Q: The target is a condensin complex subunit 1 C-terminal domain-containing protein from Steinernema: MSASAAFSILTNTPEVCQRIIDEIGSWVEVIKEMCAQENPEIQRRCMQGISNMVASSEKVASAIMATDIFHVLVAVAKHKEKGREEAQELAGKAIEAAVKYNVIAPTRRQLFEQEHNISTIEE

The starting binder is a nanobody, numbered sequentially along its chain: QVQLVESGGGLVQAGGSLRLSCAASGRTSSIYEMGWFRQAPGKEREFVAAIIIIVGPTYYADSVKGRFTISRDNAKNTVYLQMNSLKPEDTAVYYCAADGWDSRDSSVDEFDYWGQGTQVTVSS

Structure prediction before any mutation:
Amino acid sequence: MSASAAFSILTNTPEVCQRIIDEIGSWVEVIKEMCAQENPEIQRRCMQGISNMVASSEKVASAIMATDIFHVLVAVAKHKEKGREEAQELAGKAIEAAVKYNVIAPTRRQLFEQEHNISTIEE
Amino acid sequence: QVQLVESGGGLVQAGGSLRLSCAASGRTSSIYEMGWFRQAPGKEREFVAAIIIIVGPTYYADSVKGRFTISRDNAKNTVYLQMNSLKPEDTAVYYCAADGWDSRDSSVDEFDYWGQGTQVTVSS
């Protein structure tokens, strides 16, 4: 079982997510190294694992969003490319979960609409 | 805070090759992604290629896959676009773009910093 496959599966357990950030001193670099792979399936698994972690608890979400992993999520969510659609969606899902936990601010447009209770759909 | 300057544009015959460069200056330590867009006359600006500087993965528009390669130097302040097997349809102004963490409200569909562009003309 590859590291990316194990990561995507084990992070479905919230206690494992907490242990990753508490017990692996280089966890940020380990995750970034997995994210460096060009293979779309490895990328998807990495995004799934990160999305699982962000969703697991506010504390884990806060820890992740304070690192470069946040910028990886933003960059992956930005690109619409054939064969990488699920990775893009999972990165977006992770960002949404972090917004729900209030550990990051929405975008300026999303924040304006949230504050004024307006849909993103134009008139 | 970040300035981007493109170079390497010019006139080239169809089937030829050209290498674009984008030099970043200013608060470059914050940059986590750089990319290339292009705009032909009368058309909307379109995505060409991007590289996630901090980890390395690259992205390409379908129209350029296999022909174009984005890369970076060791200092990560300069990116290149190697354009091979050029077609007249590749004729456009090419723009360098970048995102940095000092721009906390980055949109998922836009880059924060843009260069002035460099003209690429592919003759038949």

A: Every structure and outcome here is a computed prediction, not a measurement.

Q: The first trial changes the binder's I to Q at position 54 and V to Q at position 108. Does that qualify as an improvement?

A: It doesn't; predicted binding drops sharply. I54 rests against target D68, H71 and V72, while V108 only grazes target A77 and K78. The variant cannot be placed reliably, so lost hydrophobic contact at 54 is only a plausible cause.

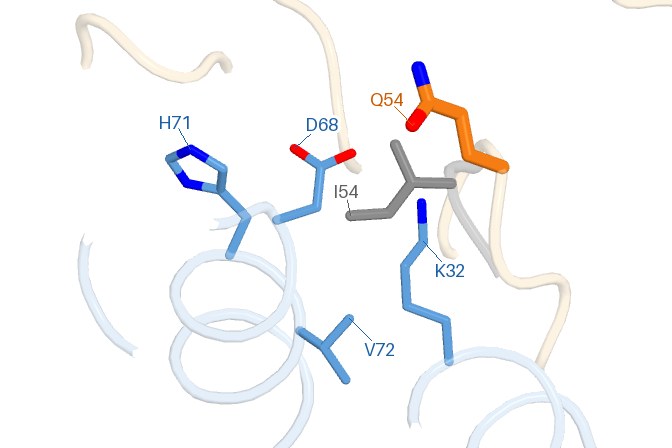
I to Q at position 54, overlaid on the earlier pose, with the old side chain gray, the new orange, and target K32, D68, H71 and V72 blue. Each close-up shows one of several predicted models, with close polar atoms joined by dashes; the text follows the consensus of the predictions, so the two can differ.

Q: Would E to L at position 110 bind less well than the running best?

A: Yes, less well in the prediction. Both residues merely brush target K78, but leucine removes a negative charge near that lysine, which may matter. Binder F111 also loses contact with K78, and binder E33 with target A75.

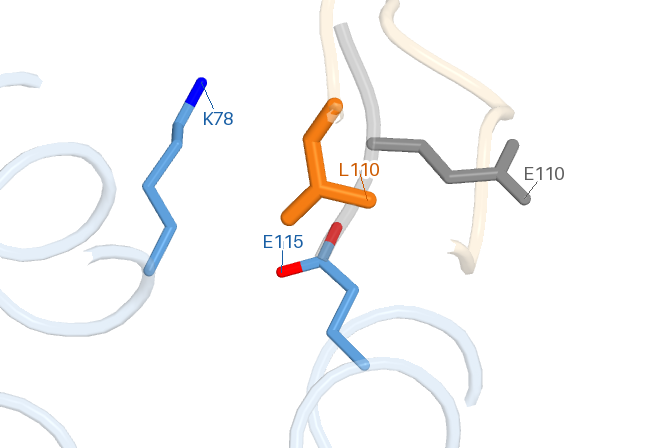
E to L at position 110, with target K78 and E115.

Q: Is D to Y at position 105 a downgrade?

A: Yes, a predicted downgrade. D105 forms a salt bridge with target R108, which the neutral tyrosine hardly reaches. Losing that charge pair probably explains the cost in this design.

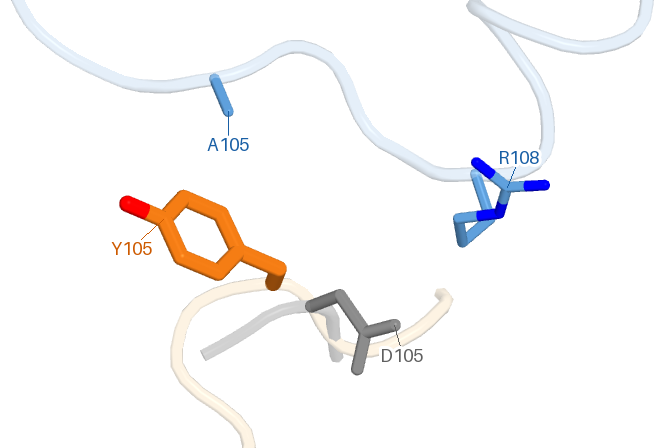
D to Y at position 105, with target A105 and R108.

Q: Is complex formation favoured or disfavoured by S to G at position 30, D to G at 105 and F to Y at 111?

A: Strongly disfavoured, as modelled. Beforehand, S30 has no lasting contact, D105 pairs with target R108, and F111 lies against target K78. Glycines may loosen the loops, but with no dependable pose the cause stays open.

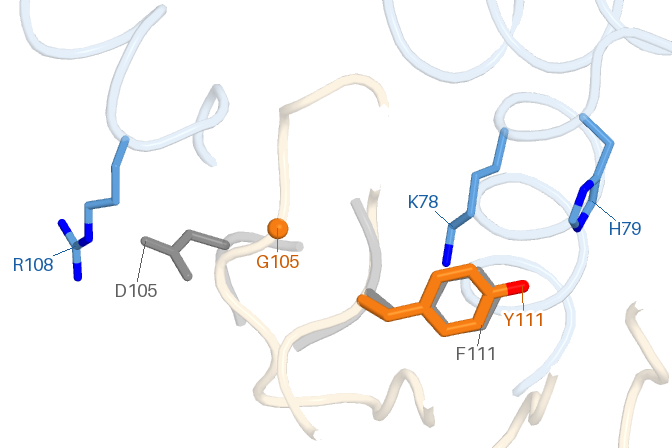
D to G at position 105 and F to Y at 111, overlaid on the earlier pose, with target K78, H79 and R108.

Q: Does P to L at position 57, with R to P at 104, qualify as an improvement?

A: It qualifies; predicted binding goes up, making this the running best. In CDR2, P57 meets target A36, whereas leucine also reaches C35 and E38. Position 104 has no stable contact either way. Leucine's broader coverage is a likely reason, though neither replacement is tested alone.

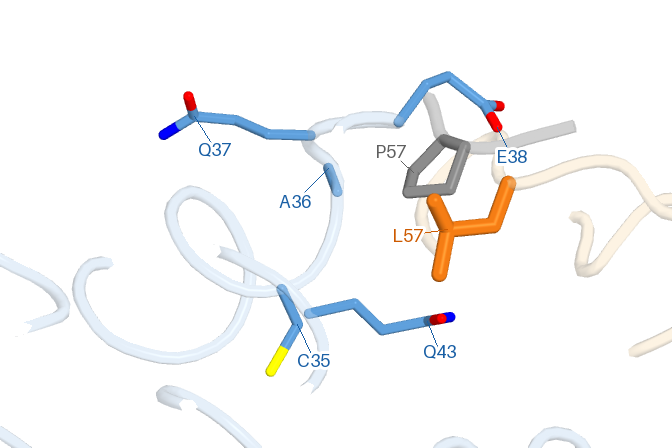
P to L at position 57, with target C35, A36 and E38.

Q: Would W to Y at position 101 bind less well than the running best?

A: Yes, it is expected to. Both rings sit against target H71 from CDR3, so the partner is unchanged. The larger tryptophan may simply cover that histidine better.

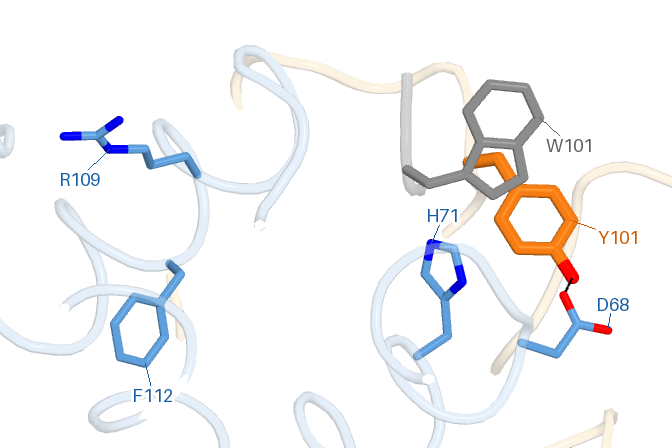
W to Y at position 101, with target D68, H71, R109 and F112.

Q: Should I consider I to F at position 52, W to T at 101 and D to R at 102 a downgrade?

A: Yes, a large predicted downgrade. F52 keeps target A75 and adds K78. Position 102 trades a faint touch on target R109 for contact with F70 and H71 and a hydrogen bond to the M65 backbone. But T101 nearly loses target H71, and the binder docks differently, so the new contacts do not simply add to the old interface.

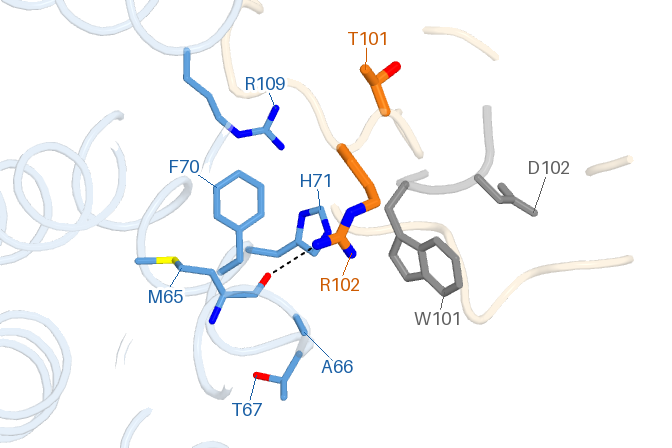
D to R at position 102 and W to T at 101, with the old binder overlaid on the new pose, near target M65, F70, H71 and R109.

Q: Do E to D at position 33, D to S at 105 and V to P at 108 favour or disfavour the complex?

A: They favour it in the prediction, and all three carry forward. The shorter D33 keeps target A75 and H79 but gives up the K78 salt bridge. Binder D105 already lacks a steady partner in the running best, as does its serine replacement. P108 skims target K78, where valine skims V74 too.

Elsewhere, binder Y32, A50 and I52 gain target V74, H79 and V76 respectively, while binder F47 loses H79 and binder L57 loses C35 and A36. The fit against that target helix may be closer, but no single replacement can take the credit.

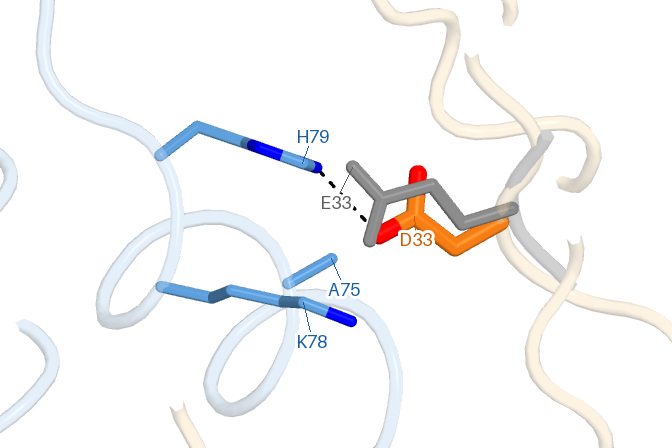
E to D at position 33, with target A75, K78 and H79.

Q: Does Y to S at position 59, with D to Q at 112, qualify as a gain?

A: It doesn't; modelled binding falls steeply. Y59 hydrogen-bonds to target Q43 and lies against H79 and R84. Serine retains only H79, albeit with a hydrogen bond, and other contacts rearrange. Position 112 stays off the target, so the missing ring is the likelier cause.

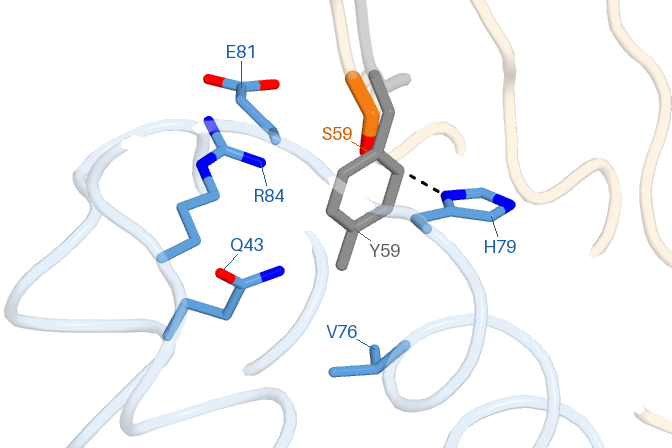
Y to S at position 59, with target Q43, H79 and R84.

Q: Would P to R at position 104, with F to Y at 111, bind less well?

A: Yes, less well by prediction. Neither residue at 104 holds the target. Y111 stays against target K78 but swaps packing with H79 for a hydrogen bond, and binder A50 loses H79. The hydroxyl may disturb that spot, though proline's loss could also alter the loop.

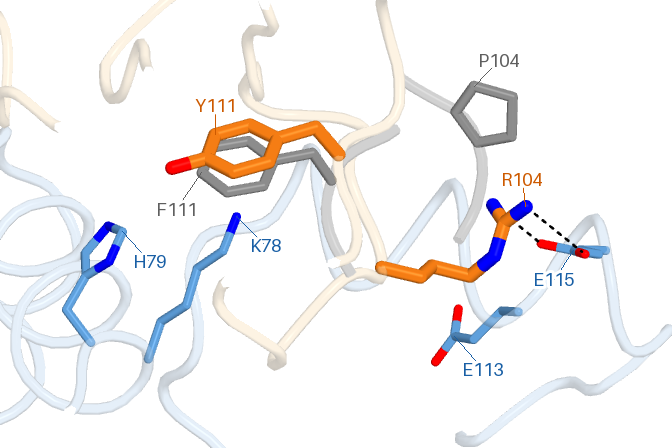
F to Y at position 111 and P to R at 104, with target K78, H79, E113 and E115.

Q: Are P to Y at position 104, S to G at 105 and D to H at 112 a downgrade?

A: No, essentially a lateral move as computed, so the running best stays. Y104 newly meets target F70 and hydrogen-bonds to H71, and binder D33 gains a salt bridge to target K78. Binder positions 105 and 112 remain unengaged. The contacts don't explain why nothing improves.

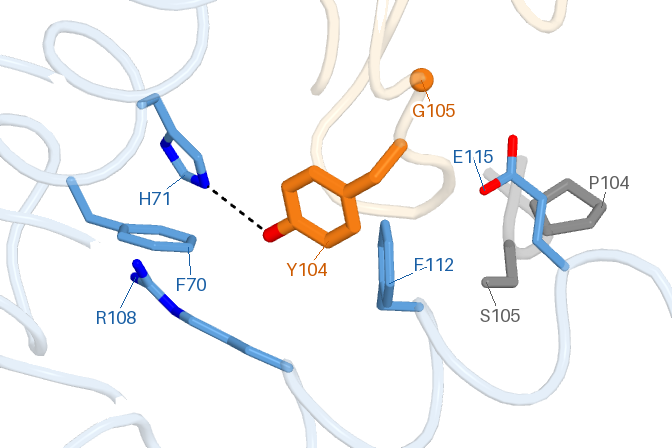
P to Y at position 104 and S to G at 105, with the old binder overlaid on the new pose, near target F70, H71 and R108.

Q: Is complex formation favoured or disfavoured by D to H at position 33?

A: Heavily disfavoured, the prediction says. Histidine keeps the contacts with target A75 and H79, hydrogen bond included, but H79 loses binder A50 and F111 and picks up F47. The ring may crowd the site, or the negative charge near target K78 may be missed.

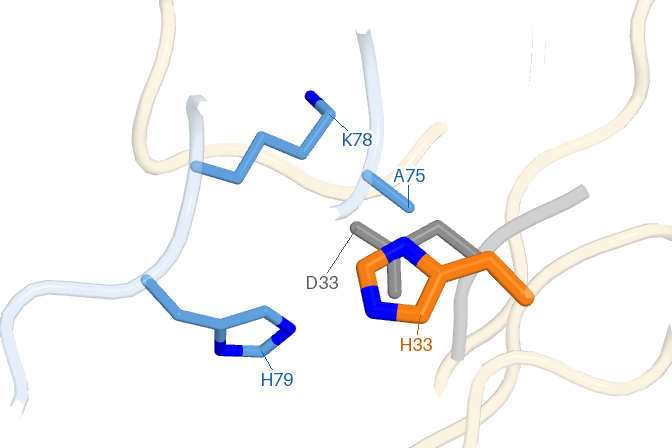
D to H at position 33, with target A75, K78 and H79.

Q: Does Y to V at position 32, with V to Y at 55, qualify as an improvement?

A: It doesn't; expected binding goes far down. Binder Y32 covers target H71, V74 and A75, and V55 fits among target K32, A36 and V72. Shrinking one might leave a gap and enlarging the other might clash, but there is no trustworthy pose to show either.

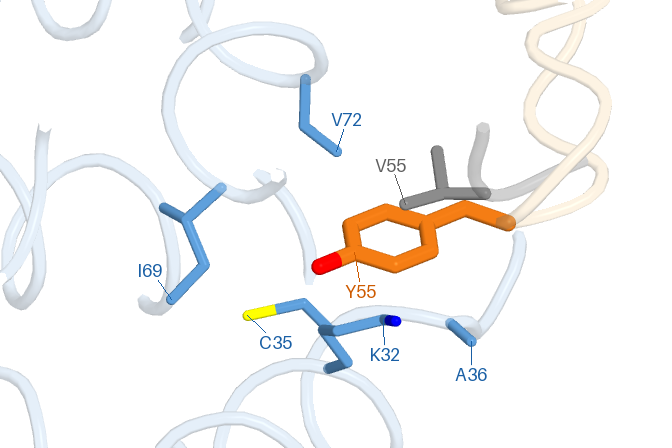
V to Y at position 55, with target K32, A36 and V72.

Q: Would D to E at position 33, S to I at 103 and F to Y at 111 bind less well?

A: Yes, far less well as modelled. E33 regains the salt bridge to target K78 but leaves A75. Position 103, previously free, grazes target P106 and R108, while Y111 slips almost clear of K78 and H79. The pose shifts, and binder A50 and I52 lose target H79 and V76. The salt bridge apparently cannot offset the lost packing.

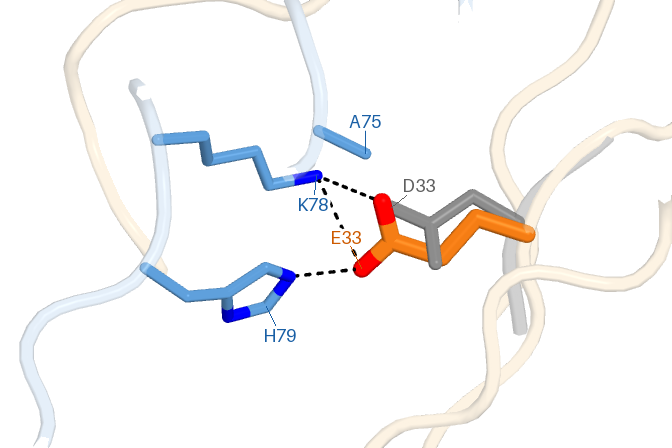
D to E at position 33, with the old binder overlaid on the new pose, near target A75, K78 and H79.

Q: Is Y to F at position 59, with E to K at 110, a downgrade?

A: Yes, a severe one in the prediction. Lacking the hydroxyl, F59 loses the hydrogen bond to target Q43 and touches V76 and H79 instead of H79 and R84. Position 110 loses its backbone hydrogen bond to target K78, and the new lysine may be repelled there. Either replacement could be responsible.

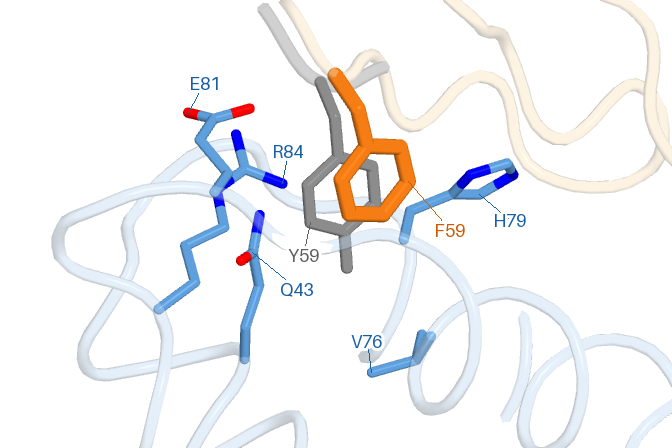
Y to F at position 59, with target Q43, V76, H79 and R84.

Q: Does S to M at position 106 favour or disfavour the complex?

A: It is predicted to favour it, and becomes the running best. Serine makes no lasting contact, whereas methionine reaches target V74, A77, I95 and F112. Its flexible, nonpolar side chain probably suits this hydrophobic patch. Binder P104 also gains target F70 and V74, and binder L57 regains A36, although binder F111 loses H79.

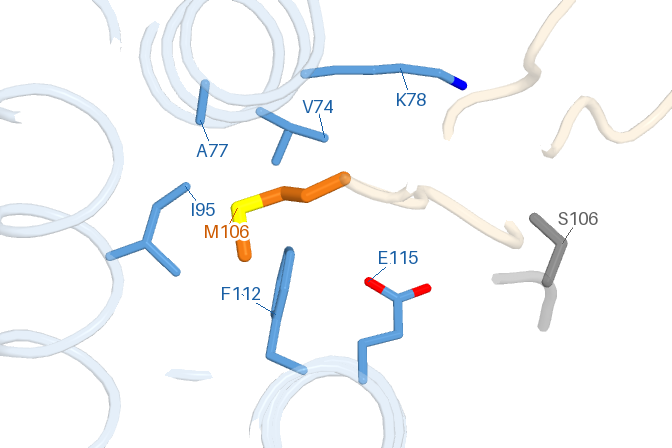
S to M at position 106, with the old binder overlaid on the new pose, near target V74, A77, I95 and F112.

Q: Do Y to K at position 32, I to L at 52 and G to Y at 56 qualify as an improvement?

A: They don't; predicted binding goes down greatly. Binder position 32 exchanges target H71 and A75 for a glancing touch on D68. Position 52 loses target V76 and almost loses A75. Y56 engages target Q37, E38 and Q43, where glycine only brushes E38. The binder adopts another pose, perhaps because its hold around A75 is gone.

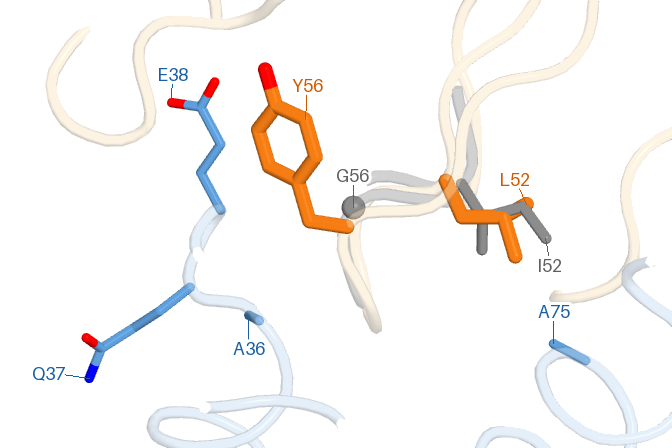
G to Y at position 56 and I to L at 52, with the old binder overlaid on the new pose, near target Q37, E38 and A75.

Q: Which design is best overall?

A: The one carrying E to D at position 33, P to L at 57, R to P at 104, D to S at 105, S to M at 106 and V to P at 108. It is predicted to bind far better than the start, with a confidently modelled interface: QVQLVESGGGLVQAGGSLRLSCAASGRTSSIYDMGWFRQAPGKEREFVAAIIIIVGLTYYADSVKGRFTISRDNAKNTVYLQMNSLKPEDTAVYYCAADGWDSPSMSPDEFDYWGQGTQVTVSS

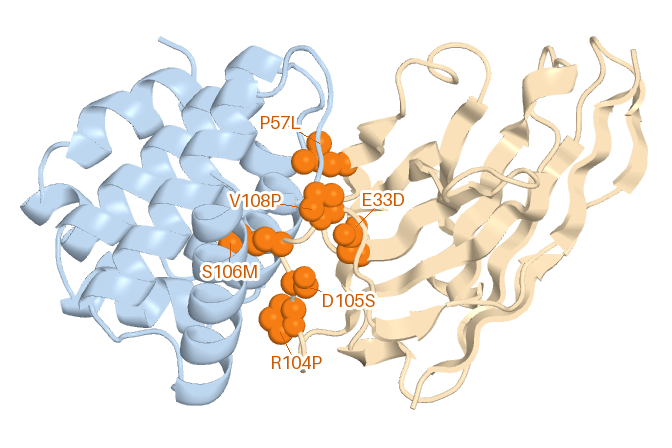
The whole final complex, with the target pale blue, the binder pale orange and side chains that differ from the start as orange spheres.

Q: What does this target want from a binder?

A: The predictions favour nonpolar and aromatic coverage of the target helix from D68 to K78, supplied by binder Y32, I52, I54, W101, P104 and F111. Methionine at 106 extends that coverage to target I95 and F112, while binder V55 and L57 cover the area around target A36.

The favoured polar contacts are a short acid at binder 33 beside target H79, tyrosine at 59 bonding to target Q43, and acids at 99 and 110 near target K78. Binder T58, Y60 and K65 hold target E38, R84 and E81, though no trial varies them.

Single replacements argue against histidine at 33, tyrosine at 101 and leucine at 110. Tyrosine at 111 and replacements at 32, 52, 54, 55 or 59 also fare poorly, but are only tried in combinations. Extra contacts that come with a changed pose accompany weaker predicted binding, so the predictions favour adding hydrophobic contact while keeping the existing fit.